# Fitting an antibody to a bacterial monooxygenase

A phenylalanine sits on a helix of the target, an antibiotic biosynthesis monooxygenase from Sphingomonadaceae, in a site that mixes acidic and nonpolar side chains. The binder is an antibody Fv. All structures and binding effects here are computed, and none has been measured.

Target sequence: MKIVIARAQVISDMREVFVGAAGACVAATRREPGCLAYDMYESLTEPGVFVAVEQWESEVAIDAHFLLPHTAAFLETAARCVTTPPLIEEYEASERRVR

Starting antibody: VH: QVQLVESGGGLVKPGGSLRLSCAASGFDISNHSMNWVRQAPGKGLEWVGRISRDSGTVTTDHAAPVKGRFAISRDDSENTLYLQMNSLKTEDTAVYYCTTKLRDYVFLLMIFKFVWGQGTMVTVSS VL: DIQMTQSPSSLSASVGDRVTITCRAGQSVDMLLNWYQQKPGKAPKLLIYAATKLQSGVPSRFSGSGSGTDFTLTISSLQREDFATYYCQQFYKNYSFGGGTKVEIK

Computed backbone of the complex, before any changes:
């Protein structure tokens, strides 16, 4: 299981544009085969900082996600909205335990 | 600049053994799934096997014709992939390539880079 | 293994012709398909990755289309340097290759 965490600072004037595009991307991504969880969150203490938290079955699922039109559309919009290139971290999870 | 260079090919008799090397530069092979592909003279491309990236556990998989005879390994300190070929048959005669898929990021866009070596020739004959 | 059926196995065409080559996967591979060109004595050269993406430095007369199980490579106007064998390759689960299409220029 793969976990992806992506963090970005959004230009304040572009926040509504970003959130609209992000919402559409979240809705479409959740329907992808191999997407276990996908959502985006804004920091409670750092306005404009958004974090995507993603869970994927496999590396293939992530590869397929990056090739889909809804992902490309979101990334094109997001490029106009962010102040710097996002920080993207990928983790391999060996075991998930629900408490 | 990313590069893969195969070596260790040559002439070997049926039943013999040979070890191929694939030296990588410009990236760390432990972070990627690495593949061997072969092409017999005048024939198409055939996948031989792969070794997974190192995530604390490493797995290998092989095509049916070579399973049990070939073994894939790597040396992370030398950044080198290996193919150990045992019990060689005349039908193993081929050019052997190492290849991998890399992710490369241009701002927000992720692109794939598919890297191939030039190949090394293995000839299995009496 | 995912079976890849490529057709035709060979074709002859004139310079300037539009050429199409098809590849069918035995199960869906999403967009995870590449097209390669190979000339005698050379390693395969990537033309199209991820079904539709043109590799840098590849002429725009090459294009790819399709998704799932059915894929097409198109050469819009065949050139003399396009004499080669072409292969599709899926990377959805391990690798597998089509049988190849040899393009001969008349």
């Amino acid at each position: 299981m793969k976990i992806v965490i992506a963090r970005a600072q959004v230009i304040s004037d572009m926040r509504e544009v970003f959130v609209g595009a992000a919402g559409a991307c979240v809705a479409a991504t959740r329907r992808e085969p191999g997407c276990l969880a996908y959502d985006m969150y804004e920091s409670l203490t750092e306005p404009g900082v958004f974090v995507a938290v993603e869970q994927w079955e496999s590396e293939v699922a992530i590869d397929a996600h990056f090739l889909l039109p809804h992902t490309a559309a979101f990334l094109e919009t997001a490029a106009r909205c962010v102040t710097t290139p996002p920080l993207i971290e990928e983790y391999e999870a060996s075991e998930r335990r629900v408490r | 600049q990313v590069q893969l260079v195969e070596s260790g090919g040559g002439l070997v008799k049926p039943g013999g053994s040979l070890r191929l090397s694939c030296a990588a530069s410009g990236f760390d092979i432990s972070n990627h799934s690495m593949n061997w592909v072969r092409q017999a003279p005048g024939k198409g491309l055939e996948w031989v096997g792969r070794i997974s990236r190192d995530s604390g556990t490493v797995t290998t998989d092989h095509a049916a014709p070579v399973k049990g005879r070939f073994a894939i390994s790597r040396d992370d300190s030398e950044n080198t992939l290996y193919l150990q070929m045992n019990s060689l048959k005349t039908e193993d005669t081929a050019v052997y390539y190492c290849t991998t898929k890399l992710r490369d990021y241009v701002f927000l866009l992720m692109i794939f880079k598919f890297v191939w070596g030039q190949g090394t020739m293995v000839t299995v004959s009496s | 293994d995912i079976q890849m059926t490529q057709s035709p196995s060979s074709l002859s065409a004139s310079v300037g012709d539009r050429v199409t080559i098809t590849c069918r996967a035995g199960q869906s591979v999403d967009m995870l398909l590449n097209w390669y060109q190979q000339k005698p004595g050379k390693a395969p050269k990537l033309l199209i990755y991820a079904a539709t993406k043109l590799q840098s430095g590849v002429p725009s007369r090459f294009s790819g289309s399709g998704s799932g199980t059915d894929f097409t490579l198109t050469i819009s106007s065949l050139q003399r340097e396009d004499f080669a064998t072409y292969y599709c390759q899926q990377f959805y689960k391990n690798y597998s290759f089509g049988g190849g299409t040899k393009v001969e220029i008349k």

HC and LC mark the antibody's heavy and light chains, and residues without either prefix belong to the target. Numbering is sequential along each chain. Each round mutates the template, meaning the best design so far.

## The light chain edge and the nonpolar patch

What does LC M31K do in CDR-L1? The modelled interaction gets stronger, and this design becomes the template. Lysine only grazes target L67, as methionine did, so local contacts do not explain the gain. Elsewhere, HC S55 gains hydrogen bonds with M1 and E92, and HC R53 no longer sits near the like charge of K2.

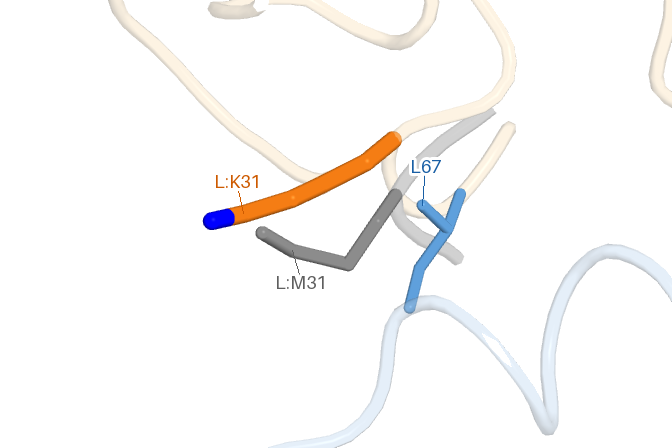
LC M31K beside target L67, with the old side chain gray, the new one orange and the target blue. Only one of the repeated predictions is pictured each time, with dashes for its possible hydrogen bonds; the description keeps to bonds found in a majority of the models.

How do HC S55D + L108F fare? They strengthen the modelled interaction, and both are kept. In CDR-H3, phenylalanine retains leucine's contacts with L75, A78, A79 and P86 and adds V82, plausibly covering this nonpolar patch more fully. In CDR-H2, aspartate keeps serine's hydrogen bonds but brings a negative charge near E92. Neither mutation can be credited alone.

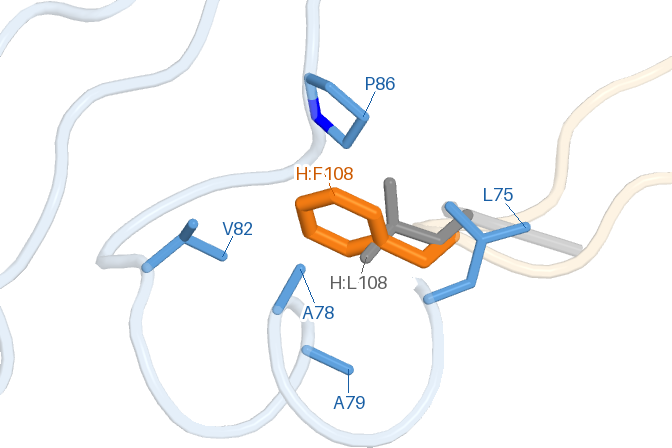
HC L108F with target L75, A78, A79, V82 and P86.

What about the same swap in CDR-L1, LC L32F? The modelled interaction weakens, so leucine stays. Leucine rests against D63, while phenylalanine also reaches V60, A64 and L67. The wider contact does not account for the loss, though the ring may crowd the helix.

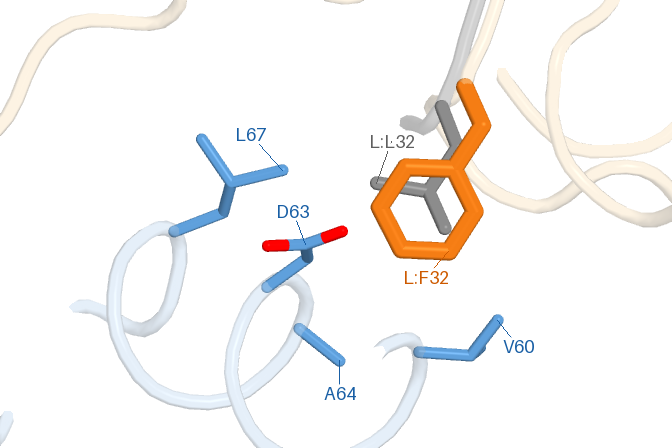
LC L32F with target V60, D63, A64 and L67.

Where does HC F108Y + LC K53D lead? To a weaker modelled interaction, and the template stands. Tyrosine holds V82 and P86 but loses L75, A78 and A79. In CDR-L2, aspartate gives up lysine's faint touch on L67 and adds negative charge facing an acidic site. Either change could be costly.

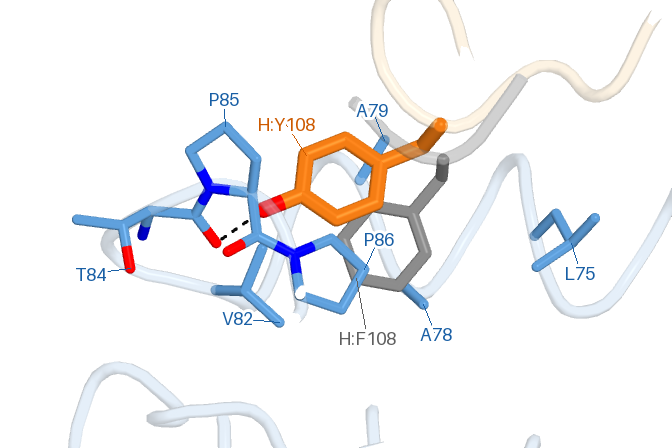
HC F108Y with target L75, A78, A79, V82, T84, P85 and P86.

## Along the acidic helix

What happens with HC F112H in CDR-H3? The modelled interaction becomes much weaker, and the mutation is dropped. Phenylalanine lies against D63 and L67, whereas histidine stays on D63, forms a hydrogen bond to it and loses L67. A polar bond appears to be poor compensation for nonpolar packing here.

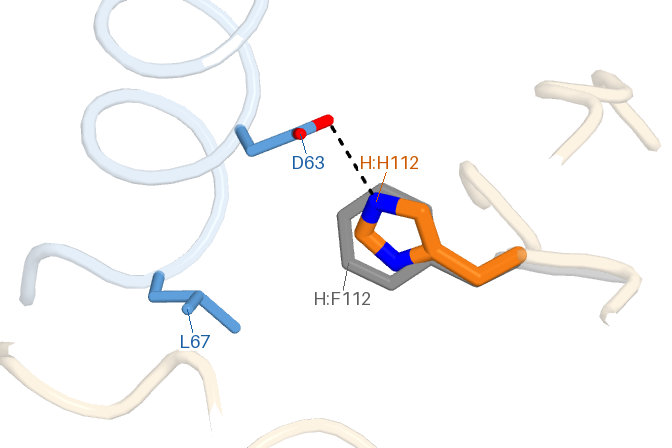
HC F112H with target D63 and L67.

How does the interface respond to LC K31P? With a weaker modelled interaction, so lysine remains. Proline trades a glancing contact with L67 for packing against A64 and L68. Meanwhile HC D55 loses its hydrogen bonds to M1 and E92 and pairs with K2, while HC R53 leaves E92, pairs with E90 and approaches the positive K2. The rigid proline may shift how the whole antibody sits.

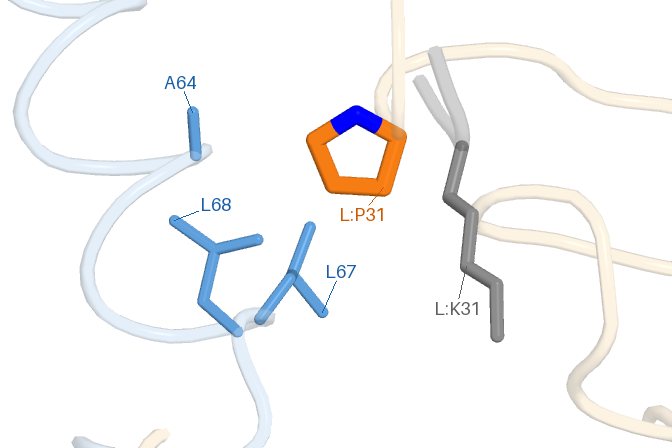
LC K31P with target A64, L67 and L68.

## CDR-H2 and the tip of CDR-H3

What comes of HC D55G + HC G56F + LC Y92N? The modelled interaction is essentially unchanged, and none is adopted. Glycine keeps the backbone hydrogen bond to E92, shedding both the bond to M1 and the charge repulsion. Phenylalanine settles against S94, while asparagine in CDR-L3 loosens tyrosine's hold on V60. Gains and losses may cancel.

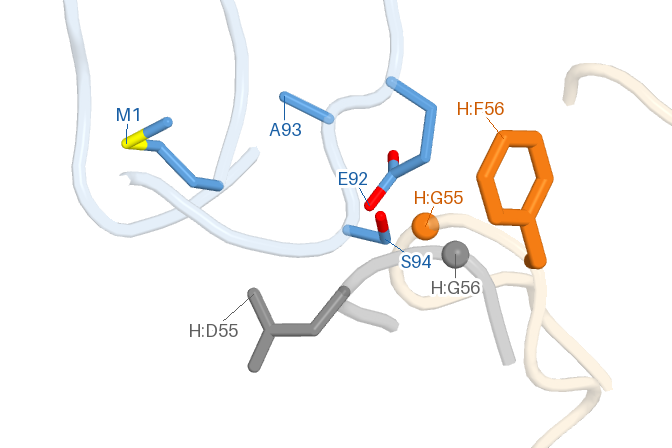
HC D55G + G56F with target M1, E92, A93 and S94.

What does HC F108Y do by itself? It weakens the modelled interaction, and phenylalanine stays. Of the nonpolar patch, tyrosine now packs only against A79, and neighbouring HC F107 loses P85. Both tyrosine variants cover less of the patch, suggesting that a hydroxyl is hard to accommodate among these hydrocarbon side chains.

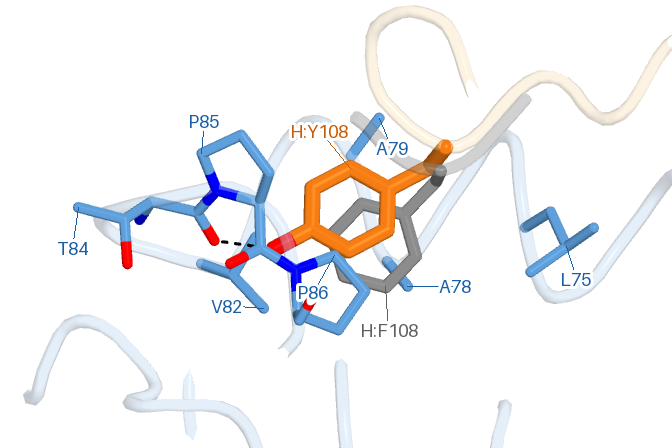
HC F108Y with target L75, A78, A79, V82, T84, P85 and P86.

And HC G56H + F107V? This round leaves the modelled interaction far weaker, and both are discarded. Histidine packs against S94, which glycine only brushed, but valine scarcely reaches A79 or P85, the ring's former partner. HC F108 also loses L75 and A78, and HC D55 its bond to M1. The adjacent phenylalanines may support each other, although the two mutations' effects cannot be separated.

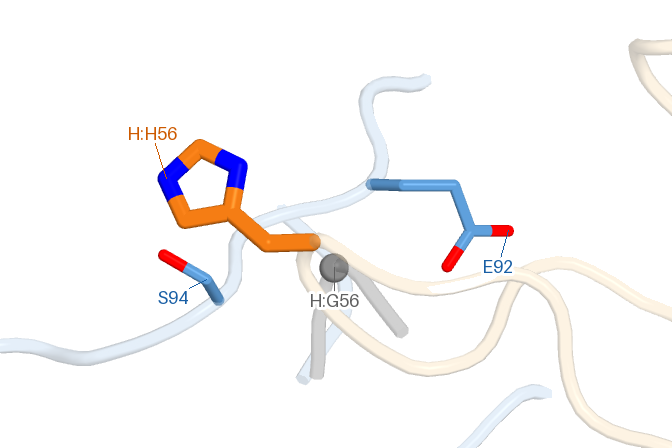
HC G56H with target E92 and S94.

## The centre of the site

What follows from HC R103S in CDR-H3? The modelled interaction gets much weaker, so arginine is retained. It forms salt bridges with E59, D63 and E90 and lies against I62. The serine variant cannot be placed reliably on the target, probably because a short, neutral side chain cannot span this acidic cluster.

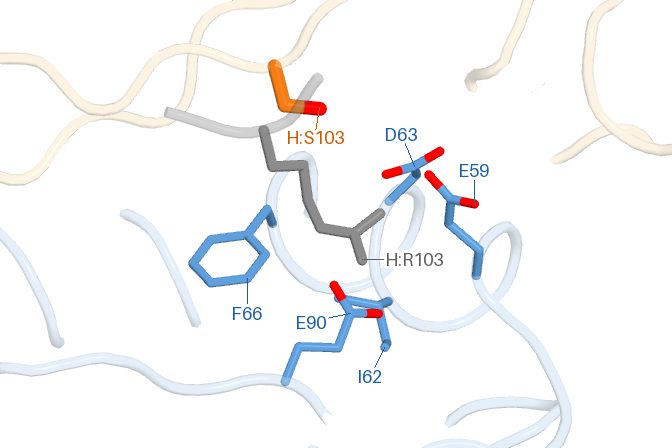
HC R103S with target E59, I62, D63, F66 and E90.

How does nearby HC Y105A turn out? The modelled interaction is weaker, and the template is unchanged. Tyrosine packs against F66 and I88 and hydrogen-bonds to E90, while alanine merely skims I88. HC R103 and HC F112 gain contact with F66, but HC F107 loses P85 and HC F108 loses A78. The neighbours apparently cannot make up for the missing side chain.

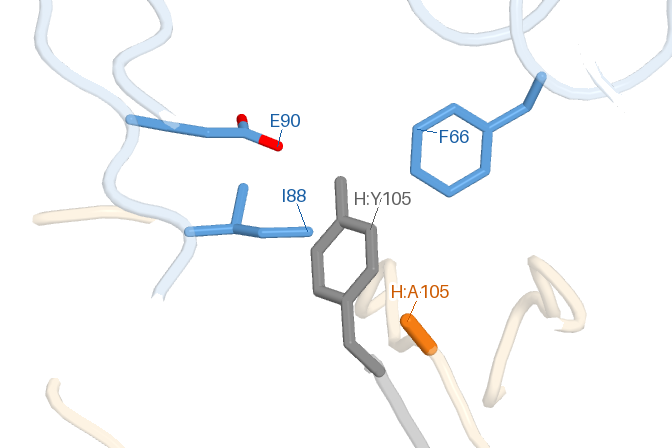
HC Y105A with target F66, I88 and E90.

What is the effect of HC F112D + LC Y92L? A far weaker modelled interaction, and neither is kept. The original rings contact D63 and L67, and V60, respectively, but the variant has no trustworthy placement to compare. Aspartate near D63 would be expected to repel it, though the leucine may contribute too.

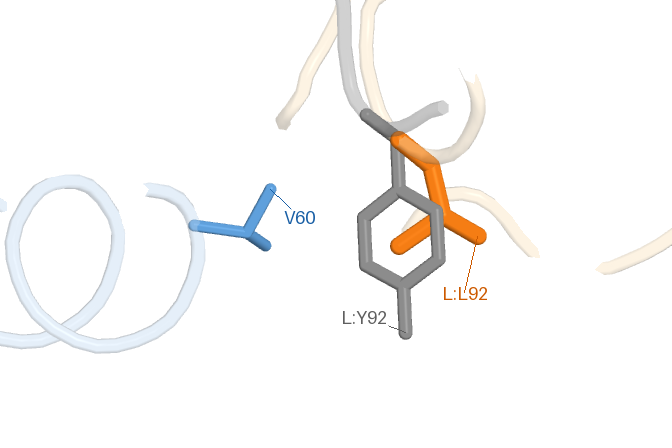
LC Y92L with target V60, the variant laid onto the template's pose.

## Between the strand and the helix

What does HC G56K bring to CDR-H2? It makes the modelled interaction weaker, so glycine stays. Glycine lightly touches E92, A93 and S94, while lysine grazes only S94 and forms no salt bridge. HC D55 is relieved of the nearby charge of E92 but loses its bond to M1, which hints at a disturbed loop.

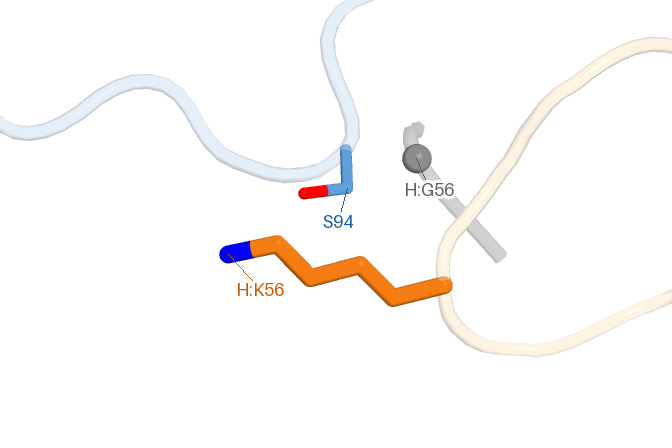
HC G56K with target S94, the earlier binder laid onto the new pose.

What does HC M110V bring to CDR-H3? It makes the modelled interaction stronger, and valine joins the template. Both side chains rest on F66, so the new contacts are elsewhere: HC R103 with F66, HC F107 with T83 and LC L32 with V60. The compact, branched valine may let its surroundings settle closer.

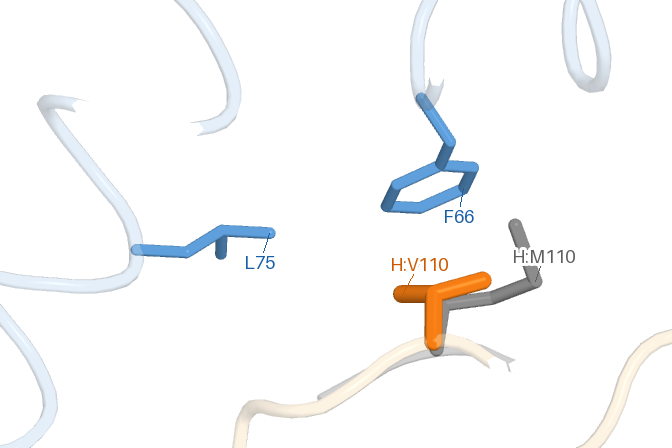
HC M110V with target F66 and L75.

How do HC D28T + HC D54K + LC F91W compare with that template? The modelled interaction strengthens, and all three carry forward. In CDR-L3, tryptophan packs against D63 and L67, where phenylalanine only skirted V60 and D63, although LC L32 and LC Y92 lose their packing on V60. HC position 28 has no lasting target contact before or after, and HC position 54 remains just within reach of E92. The larger ring may help, as may removing negative charge near an acidic target.

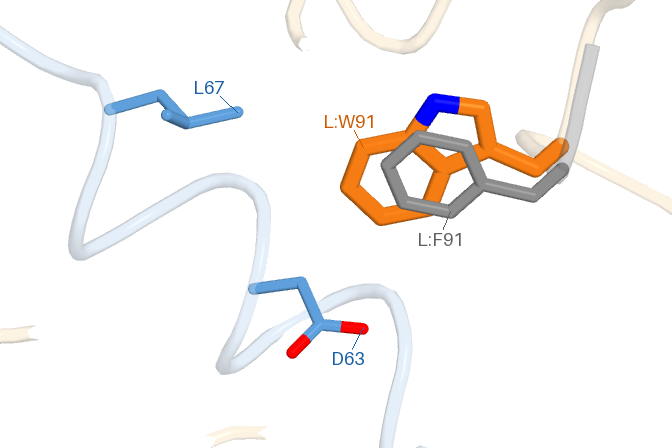
LC F91W with target D63 and L67.

What results from HC R53L + Y105F? A stronger modelled interaction, and both enter the template. Leucine lies against E92 as arginine did. Phenylalanine keeps F66 and I88 while giving up the hydrogen bond to E90. Set beside the alanine result, this suggests that the ring matters more than its hydroxyl, but the contacts do not reveal which mutation brings the gain.

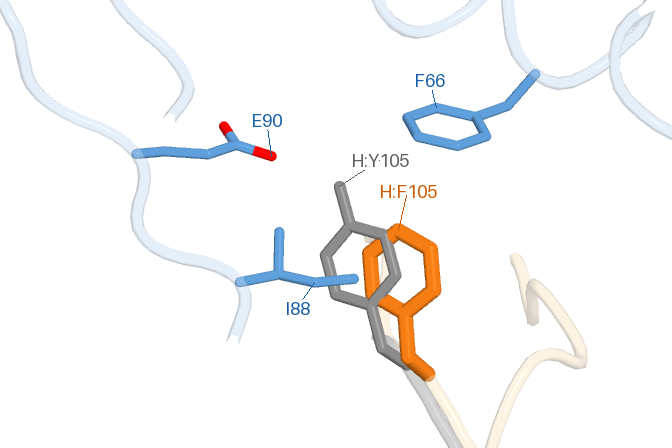
HC Y105F with target F66, I88 and E90.

## The whole interface

The best design carries HC D28T + R53L + D54K + S55D + Y105F + L108F + M110V and LC M31K + F91W. Its modelled interaction is far stronger than the starting antibody's, and its interface is predicted with confidence.

Its sequence: VH: QVQLVESGGGLVKPGGSLRLSCAASGFTISNHSMNWVRQAPGKGLEWVGRISLKDGTVTTDHAAPVKGRFAISRDDSENTLYLQMNSLKTEDTAVYYCTTKLRDFVFFLVIFKFVWGQGTMVTVSS VL: DIQMTQSPSSLSASVGDRVTITCRAGQSVDKLLNWYQQKPGKAPKLLIYAATKLQSGVPSRFSGSGSGTDFTLTISSLQREDFATYYCQQWYKNYSFGGGTKVEIK

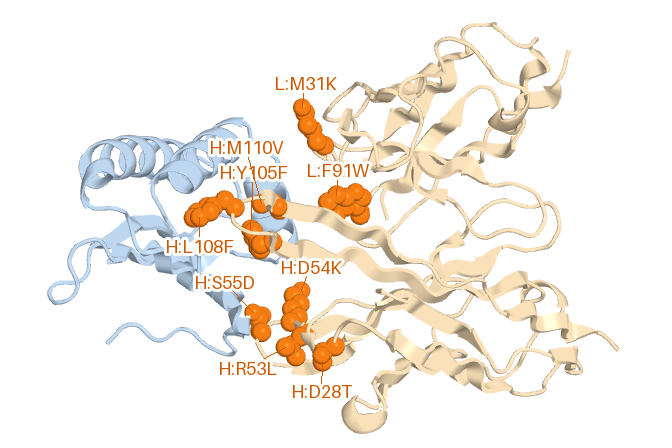
The whole final complex, with the target pale blue, the binder pale orange and side chains that differ from the start as orange spheres.

The predictions favor a CDR-H3 that combines positive charge with nonpolar packing. HC K101 pairs with E59 and D63, and the long HC R103 bridges D63 and E90. Phenylalanines suit the nonpolar surfaces: HC F105 on F66 and I88, HC F107 and HC F108 on the patch around A79 and V82, and HC F112 on D63, F66 and L67. Compact HC V110 is preferred to methionine against F66.

Around that core, LC W91 covers D63 and L67, while HC L53 and HC D55 meet the strand at E92, although each arrived with other mutations.

The predictions argue against shrinking HC R103 or HC F105 to a small residue, adding polarity at HC F108 or HC F112, and probably removing the ring of HC F107. At the edges, they disfavor phenylalanine at LC position 32, proline at LC position 31 and lysine at HC position 56. Extra contacts or a new hydrogen bond do not by themselves mean stronger predicted binding.